The target is a 1,4-alpha-glucan branching enzyme from Alphaproteobacteria, or possibly one domain of it. Its site spans several strands, neighboring loops and a little helix, mixing hydrophobic and charged side chains.

Target sequence: MSSAHPETDHDRIREWAESHGGRPAKVETEGEGGILRLDFQEPDEDLIEIDWTEFFEIFEDRKLALLLPEGRDSRFNKFVSRD

Starting antibody Fv: VH: QVQLVQSGGGLVKPGGSLRLSCAASGFTLSTREVSWIRQAPGKGLEWVSDIQADGGETEYADFVKGRLTISRDNVKNSMYLHMNSLRVEDTAVYYCARELLVFNVWGQGTLVTVSA VL: EIVMTQSPGTLSLSPGETATLSCRASQMINFYFGAWYQQRRGQAPRLLIYGDGYRFTDTPDRFRGSGSGTDFILTISRLEPEDFAVYYCQYNVDIPYTFGQGTKLEIK

Structure prediction before any mutation:
Amino acid sequence: MSSAHPETDHDRIREWAESHGGRPAKVETEGEGGILRLDFQEPDEDLIEIDWTEFFEIFEDRKLALLLPEGRDSRFNKFVSRD
Amino acid sequence: QVQLVQSGGGLVKPGGSLRLSCAASGFTLSTREVSWIRQAPGKGLEWVSDIQADGGETEYADFVKGRLTISRDNVKNSMYLHMNSLRVEDTAVYYCARELLVFNVWGQGTLVTVSA
Amino acid sequence: EIVMTQSPGTLSLSPGETATLSCRASQMINFYFGAWYQQRRGQAPRLLIYGDGYRFTDTPDRFRGSGSGTDFILTISRLEPEDFAVYYCQYNVDIPYTFGQGTKLEIK
Repeated sequence: MSSAHPETDHDRIREWAESHGGRPAKVETEGEGGILRLDFQEPDEDLIEIDWTEFFEIFEDRKLALLLPEGRDSRFNKFVSRD
Repeated sequence: QVQLVQSGGGLVKPGGSLRLSCAASGFTLSTREVSWIRQAPGKGLEWVSDIQADGGETEYADFVKGRLTISRDNVKNSMYLHMNSLRVEDTAVYYCARELLVFNVWGQGTLVTVSA
Repeated sequence: EIVMTQSPGTLSLSPGETATLSCRASQMINFYFGAWYQQRRGQAPRLLIYGDGYRFTDTPDRFRGSGSGTDFILTISRLEPEDFAVYYCQYNVDIPYTFGQGTKLEIK
């Protein structure tokens, strides 16, 4: 868990996610906004798939970063505050 | 429907051991971070440990390191808290809870009583 | 480590009134990572509010969450008997995940 770096570049995040089979999702909510996730399998009842445009709109609006594994082939990821 | 169902609590003497169980239904346990959270009688909530999705990395609060071990059985879709060297101050209701940023699904709780 | 301090410790009100519960972080926080939980006597906690004011599934619209600076605020309008419970705030960007010490909302 300790070998991760915060990433904010949209292309790098999307490319990392897609290369590991991840798709953009959010916790099901009424309306706009929500809690972001990357989903690597069939969504459960609490997640809905969204497109990358909506994903990154929320990501920027909430000032998030994504901790990604450094030099490892792992699907570990965690959203954190940017700063 | 998404659920976490707990079992395995009880009364044990100081220094004893227990295993708590948390079975998931409605989702695949290994796809989510899941935690153990405890609550001593009349006290607040205290995070104990978690297990990460996929690779199953584990983390522990300092007050339980070396005594409690979390594990996951993907075939049974279950998570366990292996408790050793129990102390009276470990007396609490233990909850398992699934995290999607925050703890959105909770088990019903399992009482562990450590008493001479 | 960010410490969450809830106030008041106990709040005594009658059904129909409005409750305001506060949770103060020890430093500036990103309210995206904040949450409020309700725990009724003898029950597990349940998530009410997350992500700077989103209501979780089955949370009545009389529950409103907000944040400013270091403070999370939970407002419960038109209190119903089932709302008299203990409320916990949470803010966790990293481990150990911590909760506020709780606010007990009791019927007067």

Every structure and effect on binding described here is computed, not measured. Numbering runs sequentially along each chain. Antibody residues are marked heavy or light, and all others belong to the target. Each design is compared with the parent sequence, the best one so far.

The first design combines heavy R98Q and light G51A. Heavy R98 forms salt bridges with target D44 and D46, while the backbone of light G51 hydrogen-bonds to R62. The pair is computed to be strongly unfavorable. The glutamine finds no lasting partner, the alanine rests against I35, and heavy N104 and light Y54 lose hydrogen bonds. Removing a positive charge beside two aspartates probably contributes, although the added methyl may also disturb the fit.

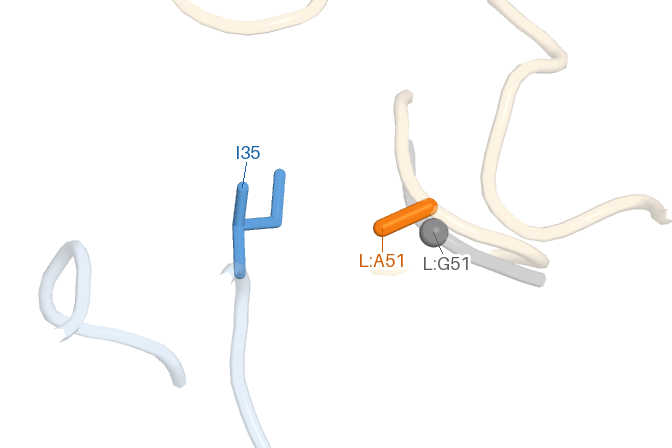
Light G51A beside target I35, with the old side chain gray, the new one orange and target residues blue. The close-ups each come from a single predicted structure, whose polar contacts are dashed; the text counts only contacts that most of the models share.

Heavy Q52I and light F33S come next. Heavy Q52 touches target F76, and light F33 lies across L64, F79, V80 and S81. This design scores far below the parent sequence, and no reliable binding arrangement emerges. Serine is presumably too small and polar to cover that largely hydrophobic patch, but the two edits cannot be separated.

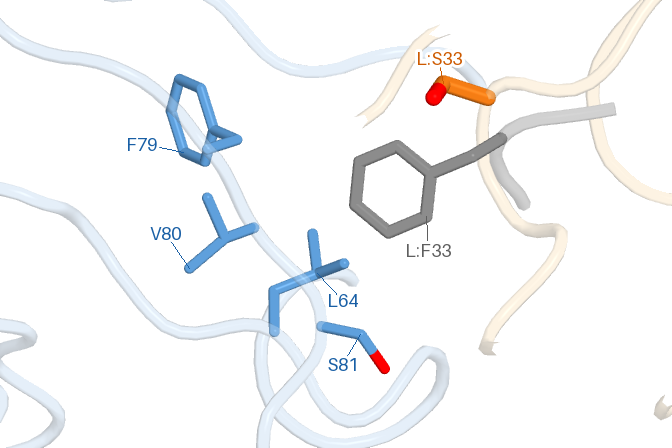
Light F33S, overlaid on the parent's pose, with target L64, F79, V80 and S81.

Another design joins heavy F27L, heavy R98N and light Y32F. Heavy F27 grazes target D44, and heavy R98 pairs with D44 and D46. Light Y32 contacts I35, R62 and L64 and hydrogen-bonds to the L36 backbone. The edits are expected to reduce affinity sharply. The complex cannot be modelled with confidence, perhaps because both a charge and a hydroxyl that anchor it are gone.

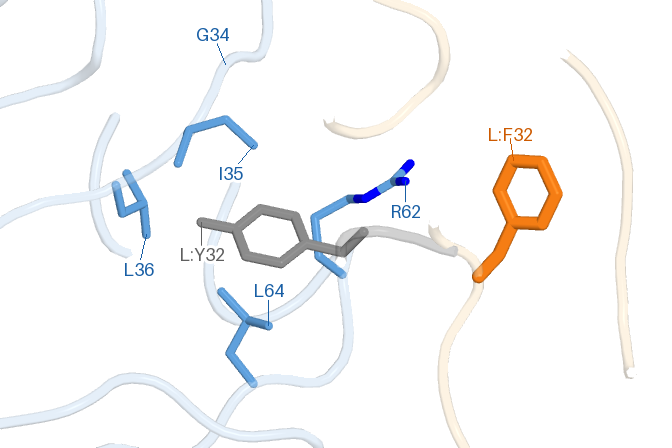
Light Y32F, overlaid on the parent's pose, with target G34, I35, L36, R62 and L64.

Heavy T31K and light I95Y replace a threonine resting on target Q41 and an isoleucine with no consistent contact. Together they are expected to enhance affinity, and this design becomes the parent sequence. Heavy K31 forms a salt bridge with D39 and hydrogen-bonds to the backbone of F40 and E42, while light Y95 reaches M1. A long, positive side chain plausibly suits this acidic loop, offsetting the loss of the bonds from heavy R98 to D44 and heavy N104 to D46.

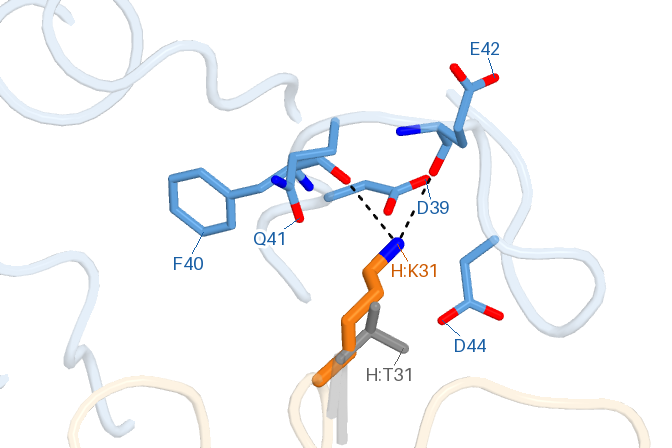
Heavy T31K with target D39, F40, Q41, E42 and D44.

Heavy Q52S, G56S and E57H are then combined with light V93G. Heavy Q52 touches target F76, heavy G56 has no steady partner, heavy E57 bonds to R72 and the M1 backbone, and light V93 touches V80. The result is superior by the score, so all four edits are carried forward. Heavy S52 and H57 both meet F76, heavy S56 hydrogen-bonds to S74, and light G93 pairs backbone to backbone with S81. A closer fit around the F76 loop may outweigh the salt bridges lost at R72 and R75.

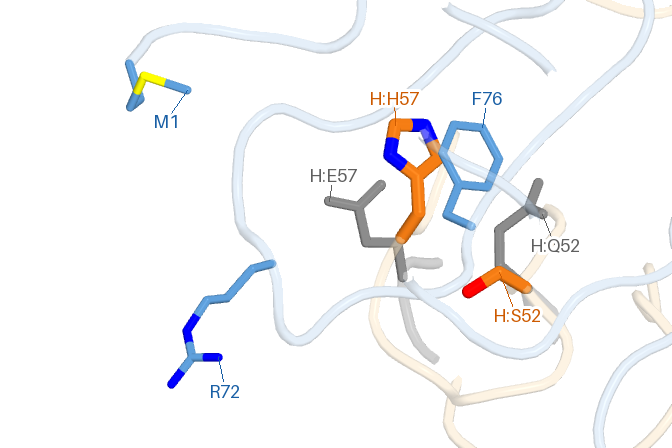
Heavy E57H and Q52S with target M1, R72 and F76.

The following design carries heavy R32K, heavy H57Y and light F56Y. In the parent sequence, heavy R32 bridges target D44 and D46, heavy H57 leans on F76, and light F56 has no stable contact. The computed effect is neutral, and the edits are not kept. Lysine preserves both salt bridges, suggesting that either positive side chain serves. Heavy Y57 additionally reaches S2, S3 and A4 without evident benefit, and light Y56 remains unengaged.

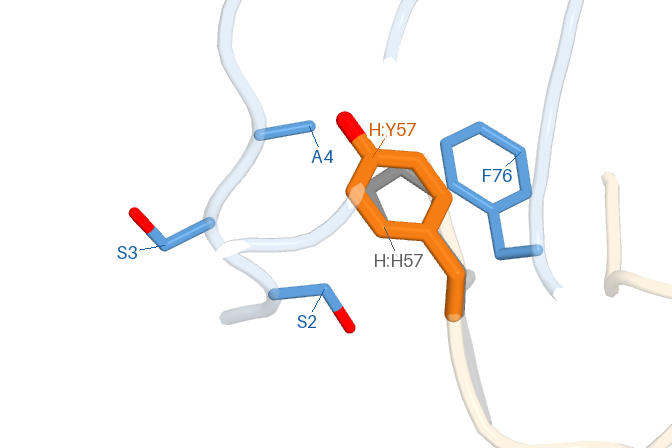
Heavy H57Y with target S2, S3, A4 and F76.

Heavy L100M is tested with light Y32F, G93T and Y97E. Heavy L100 contacts target V27 and R37, while light Y32, G93 and Y97 hydrogen-bond to L36, S81 and K78, respectively. The combination is expected to hurt binding. Light E97 gains a salt bridge with K78 and light T93 still bonds to S81, but the methionine loses R37. Light F32 keeps the ring's packing without the bond to L36, so the missing hydroxyl is one plausible cause.

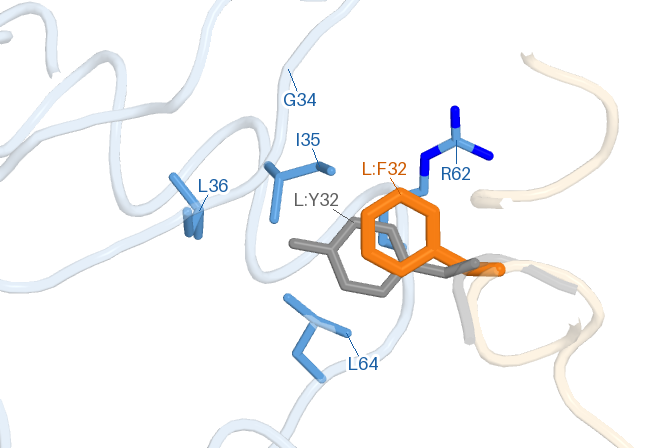
Light Y32F with target G34, I35, L36, R62 and L64.

Heavy H57Y returns alongside light G93D, altering the histidine on target F76 and the glycine paired with S81. This design scores level with the parent sequence, which stays in place. The tyrosine touches S2 and F76, and the aspartate engages K78, V80 and S81, while heavy S52 loses F76. Extra polar contacts may merely repay the cost of shedding water.

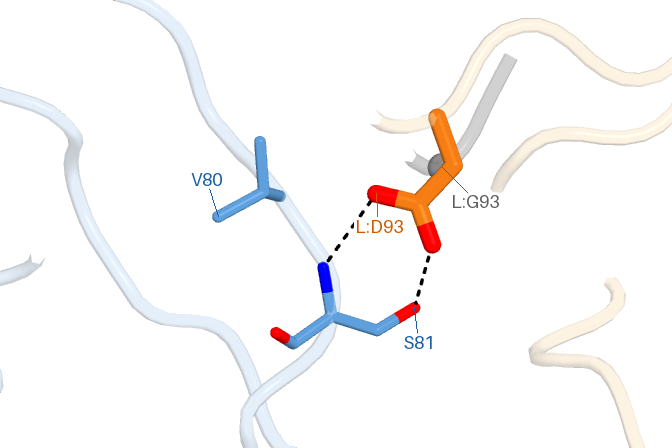
Light G93D with target V80 and S81.

Light N30Y and F33I change an asparagine bonded to the target R62 backbone and the ring covering L64, F79, V80 and S81. The design is markedly inferior by the score. Light Y30 only brushes S81, and light I33 leaves the patch, scarcely reaching I35. Neighboring light Y32 also loses L36 and L64. Hydrophobicity alone therefore seems insufficient at light 33, though the asparagine's loss may share the blame.

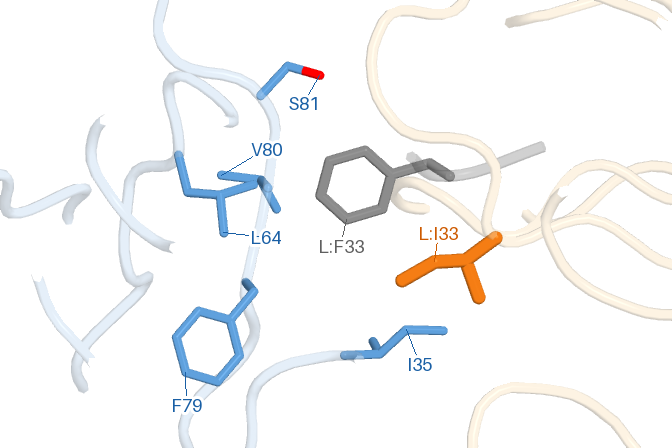
Light F33I with target I35, L64, F79, V80 and S81.

Next, heavy L101V accompanies light N92D and Y97T. Heavy L101 sits on target I35, light N92 lies at the fringe of K78, and light Y97 packs and hydrogen-bonds with K78. The set is computed to be favorable and yields the new parent sequence. The valine touches both V27 and I35, and adjacent heavy L100 gains a backbone hydrogen bond to R37. Light D92 forms a salt bridge with K78 as light T97 lets go. The shorter valine may seat the heavy loop better, but no edit can be credited alone.

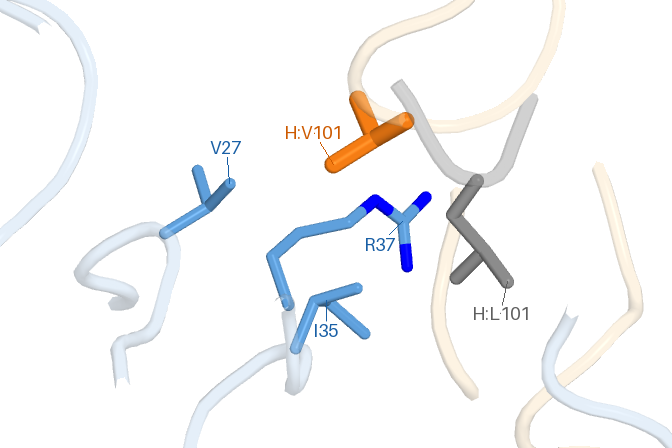
Heavy L101V with target V27, I35 and R37.

Heavy R32E and S52Y are combined with light N30T and Y95W. The original residues contact, in that order, target D44 and D46, F76, R62 and S81, and L67 and K78. A large reduction in affinity is expected. Heavy E32 now puts negative charge beside D44, heavy K31 loses its bonds to D39 and F40, and light T30 disengages. Heavy Y52 meets R75 and F76, and light W95 meets M1 and K78, but these contacts apparently cannot make up for the repulsion and lost bonds.

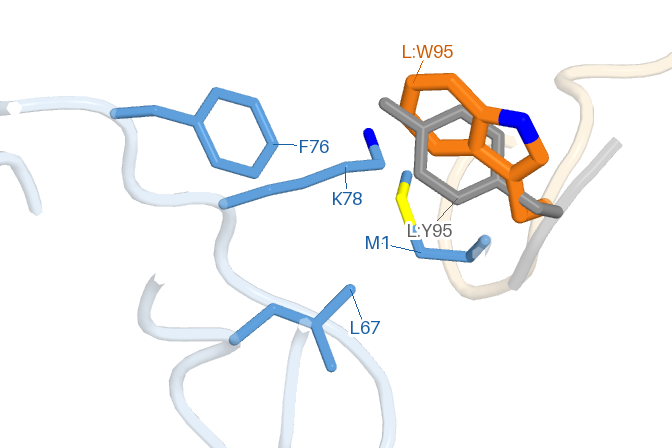
Light Y95W with target M1, L67, F76 and K78.

Heavy R98E and light Y91W alter residues that now only skim target D46 and S81, respectively. The score is essentially unchanged, and neither edit is retained. The glutamate has no steady partner. The tryptophan packs against S81, while light N30 loses S81 and light D92 loses its bridge to K78. Charge reversal at heavy 98 is probably tolerated because heavy K31 and R32 now serve the acidic loop, so a position's importance can depend on its neighbors.

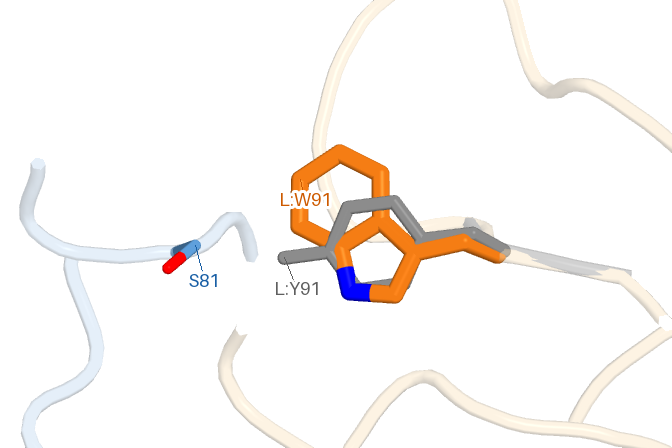
Light Y91W with target S81.

Heavy H57F, heavy V102E and light D92N change the ring on target F76, a valine just reaching R37, and the aspartate paired with K78. They are expected neither to help nor to hurt, leaving the parent sequence as it is. The phenylalanine spreads over S2, S3, A4 and F76, the glutamate finds no partner, and the asparagine gives up the salt bridge. That bridge may be dispensable because heavy E33 and E99 also pair with K78.

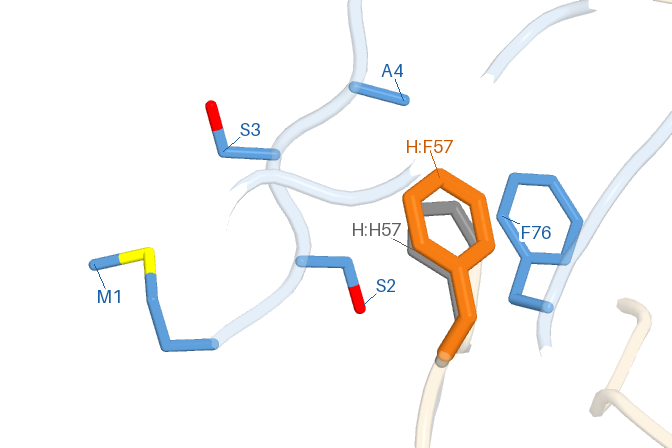
Heavy H57F with target M1, S2, S3, A4 and F76.

Heavy S56P is joined by light Y32D, Y91G and Y95N. Heavy S56 bonds to target S74, and the three tyrosines respectively cover I35, R62 and L64, brush S81, and contact L67 and K78. The design scores far below the parent sequence, with no dependable pose. Stripping out three aromatic rings likely removes too much packing, and proline cannot supply serine's hydroxyl.

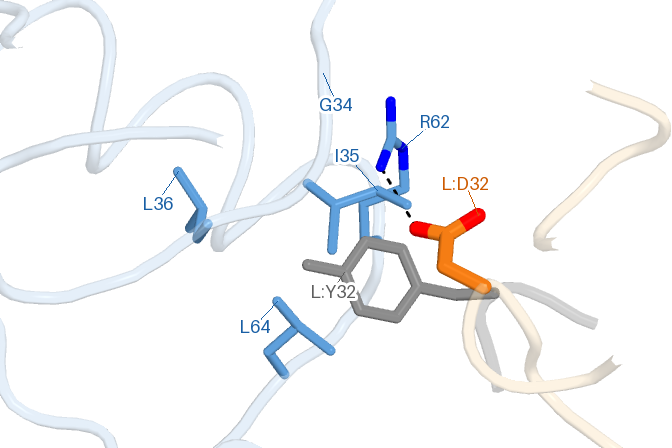
Light Y32D, overlaid on the parent's pose, with target G34, I35, L36, R62 and L64.

Light Y50H and Y91G replace a framework tyrosine lying on target T29 and I35 and the tyrosine at the edge of S81. The pair is computed to be highly unfavorable. The histidine retains only I35, and the glycine makes no lasting contact. Farther away, heavy E33 loses K78 and heavy L100 loses its backbone bond to R37. The direct contacts hardly explain so large an effect, so these rings may also support the antibody's own loops.

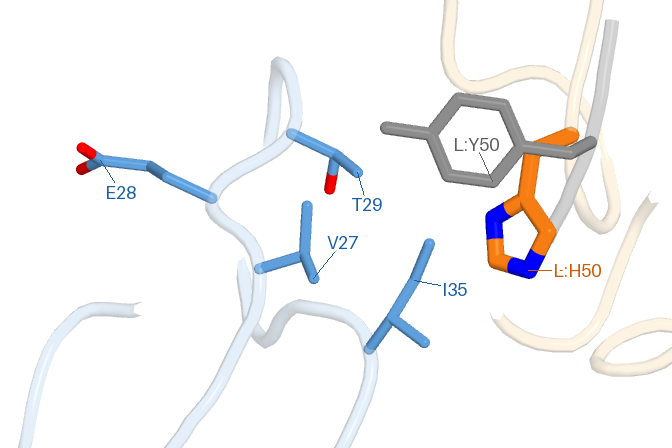
Light Y50H with target V27, E28, T29 and I35.

Heavy V101K is combined with light N30R, F33L and Y54F. Heavy V101 covers target V27 and I35, light N30 bonds to R62 and S81, and light F33 fills the L64 patch. Light Y54 contacts T29 and I35 and bonds to the E32 backbone. This design is inferior by the score. The lysine disengages, the arginine lies near the like-charged K63, the leucine misses F79, and the phenylalanine loses the hydrogen bond. Heavy E33 and E99 also release K78. Poorly placed positive charges probably add to the cost of thinner packing.

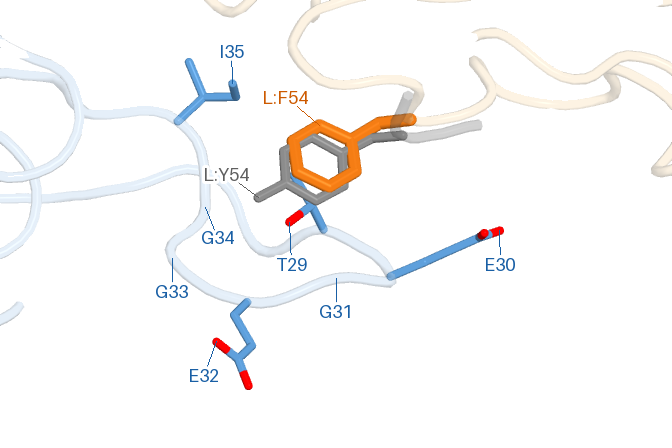
Light Y54F with target T29, E30, G31, E32, G33, G34 and I35.

The best design overall carries heavy T31K, Q52S, G56S, E57H and L101V with light N92D, V93G, I95Y and Y97T. It scores far above the starting antibody, and its interface is predicted with confidence.

Its sequence is: VH: QVQLVQSGGGLVKPGGSLRLSCAASGFTLSKREVSWIRQAPGKGLEWVSDISADGSHTEYADFVKGRLTISRDNVKNSMYLHMNSLRVEDTAVYYCARELVVFNVWGQGTLVTVSA VL: EIVMTQSPGTLSLSPGETATLSCRASQMINFYFGAWYQQRRGQAPRLLIYGDGYRFTDTPDRFRGSGSGTDFILTISRLEPEDFAVYYCQYDGDYPTTFGQGTKLEIK

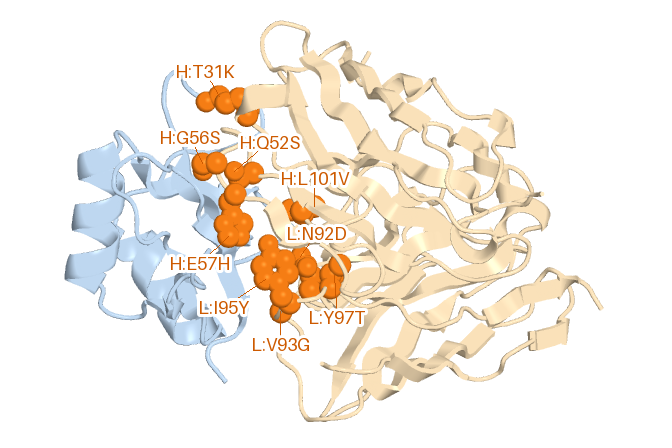
The final complex, with the target pale blue, the antibody pale orange and side chains that differ from the start as orange spheres.

The predictions favor a binder that matches this target's charges and covers its hydrophobic strands. Positive side chains at heavy 31 and 32 suit target D39, D44 and D46, while acids at heavy 33, heavy 99 and, less critically, light 92 surround K78. Target V27 and I35 take aliphatic residues at heavy 100 and 101, with light Y50 and Y54 covering T29 and I35. Light Y32 supplies both a ring and a hydrogen bond to L36, light F33 covers L64, F79 and V80, and light N30 bonds to R62 and S81. Serines at heavy 52 and 56 and a ring at heavy 57 suit the F76 loop, where a larger ring brings no clear gain.

Although the edits are always tested in groups, the predictions argue against negative charge at heavy 32, positive charge at heavy 101 or light 30, and replacing light Y32 or F33. They also favor keeping aromatic bulk at light 50 and 91.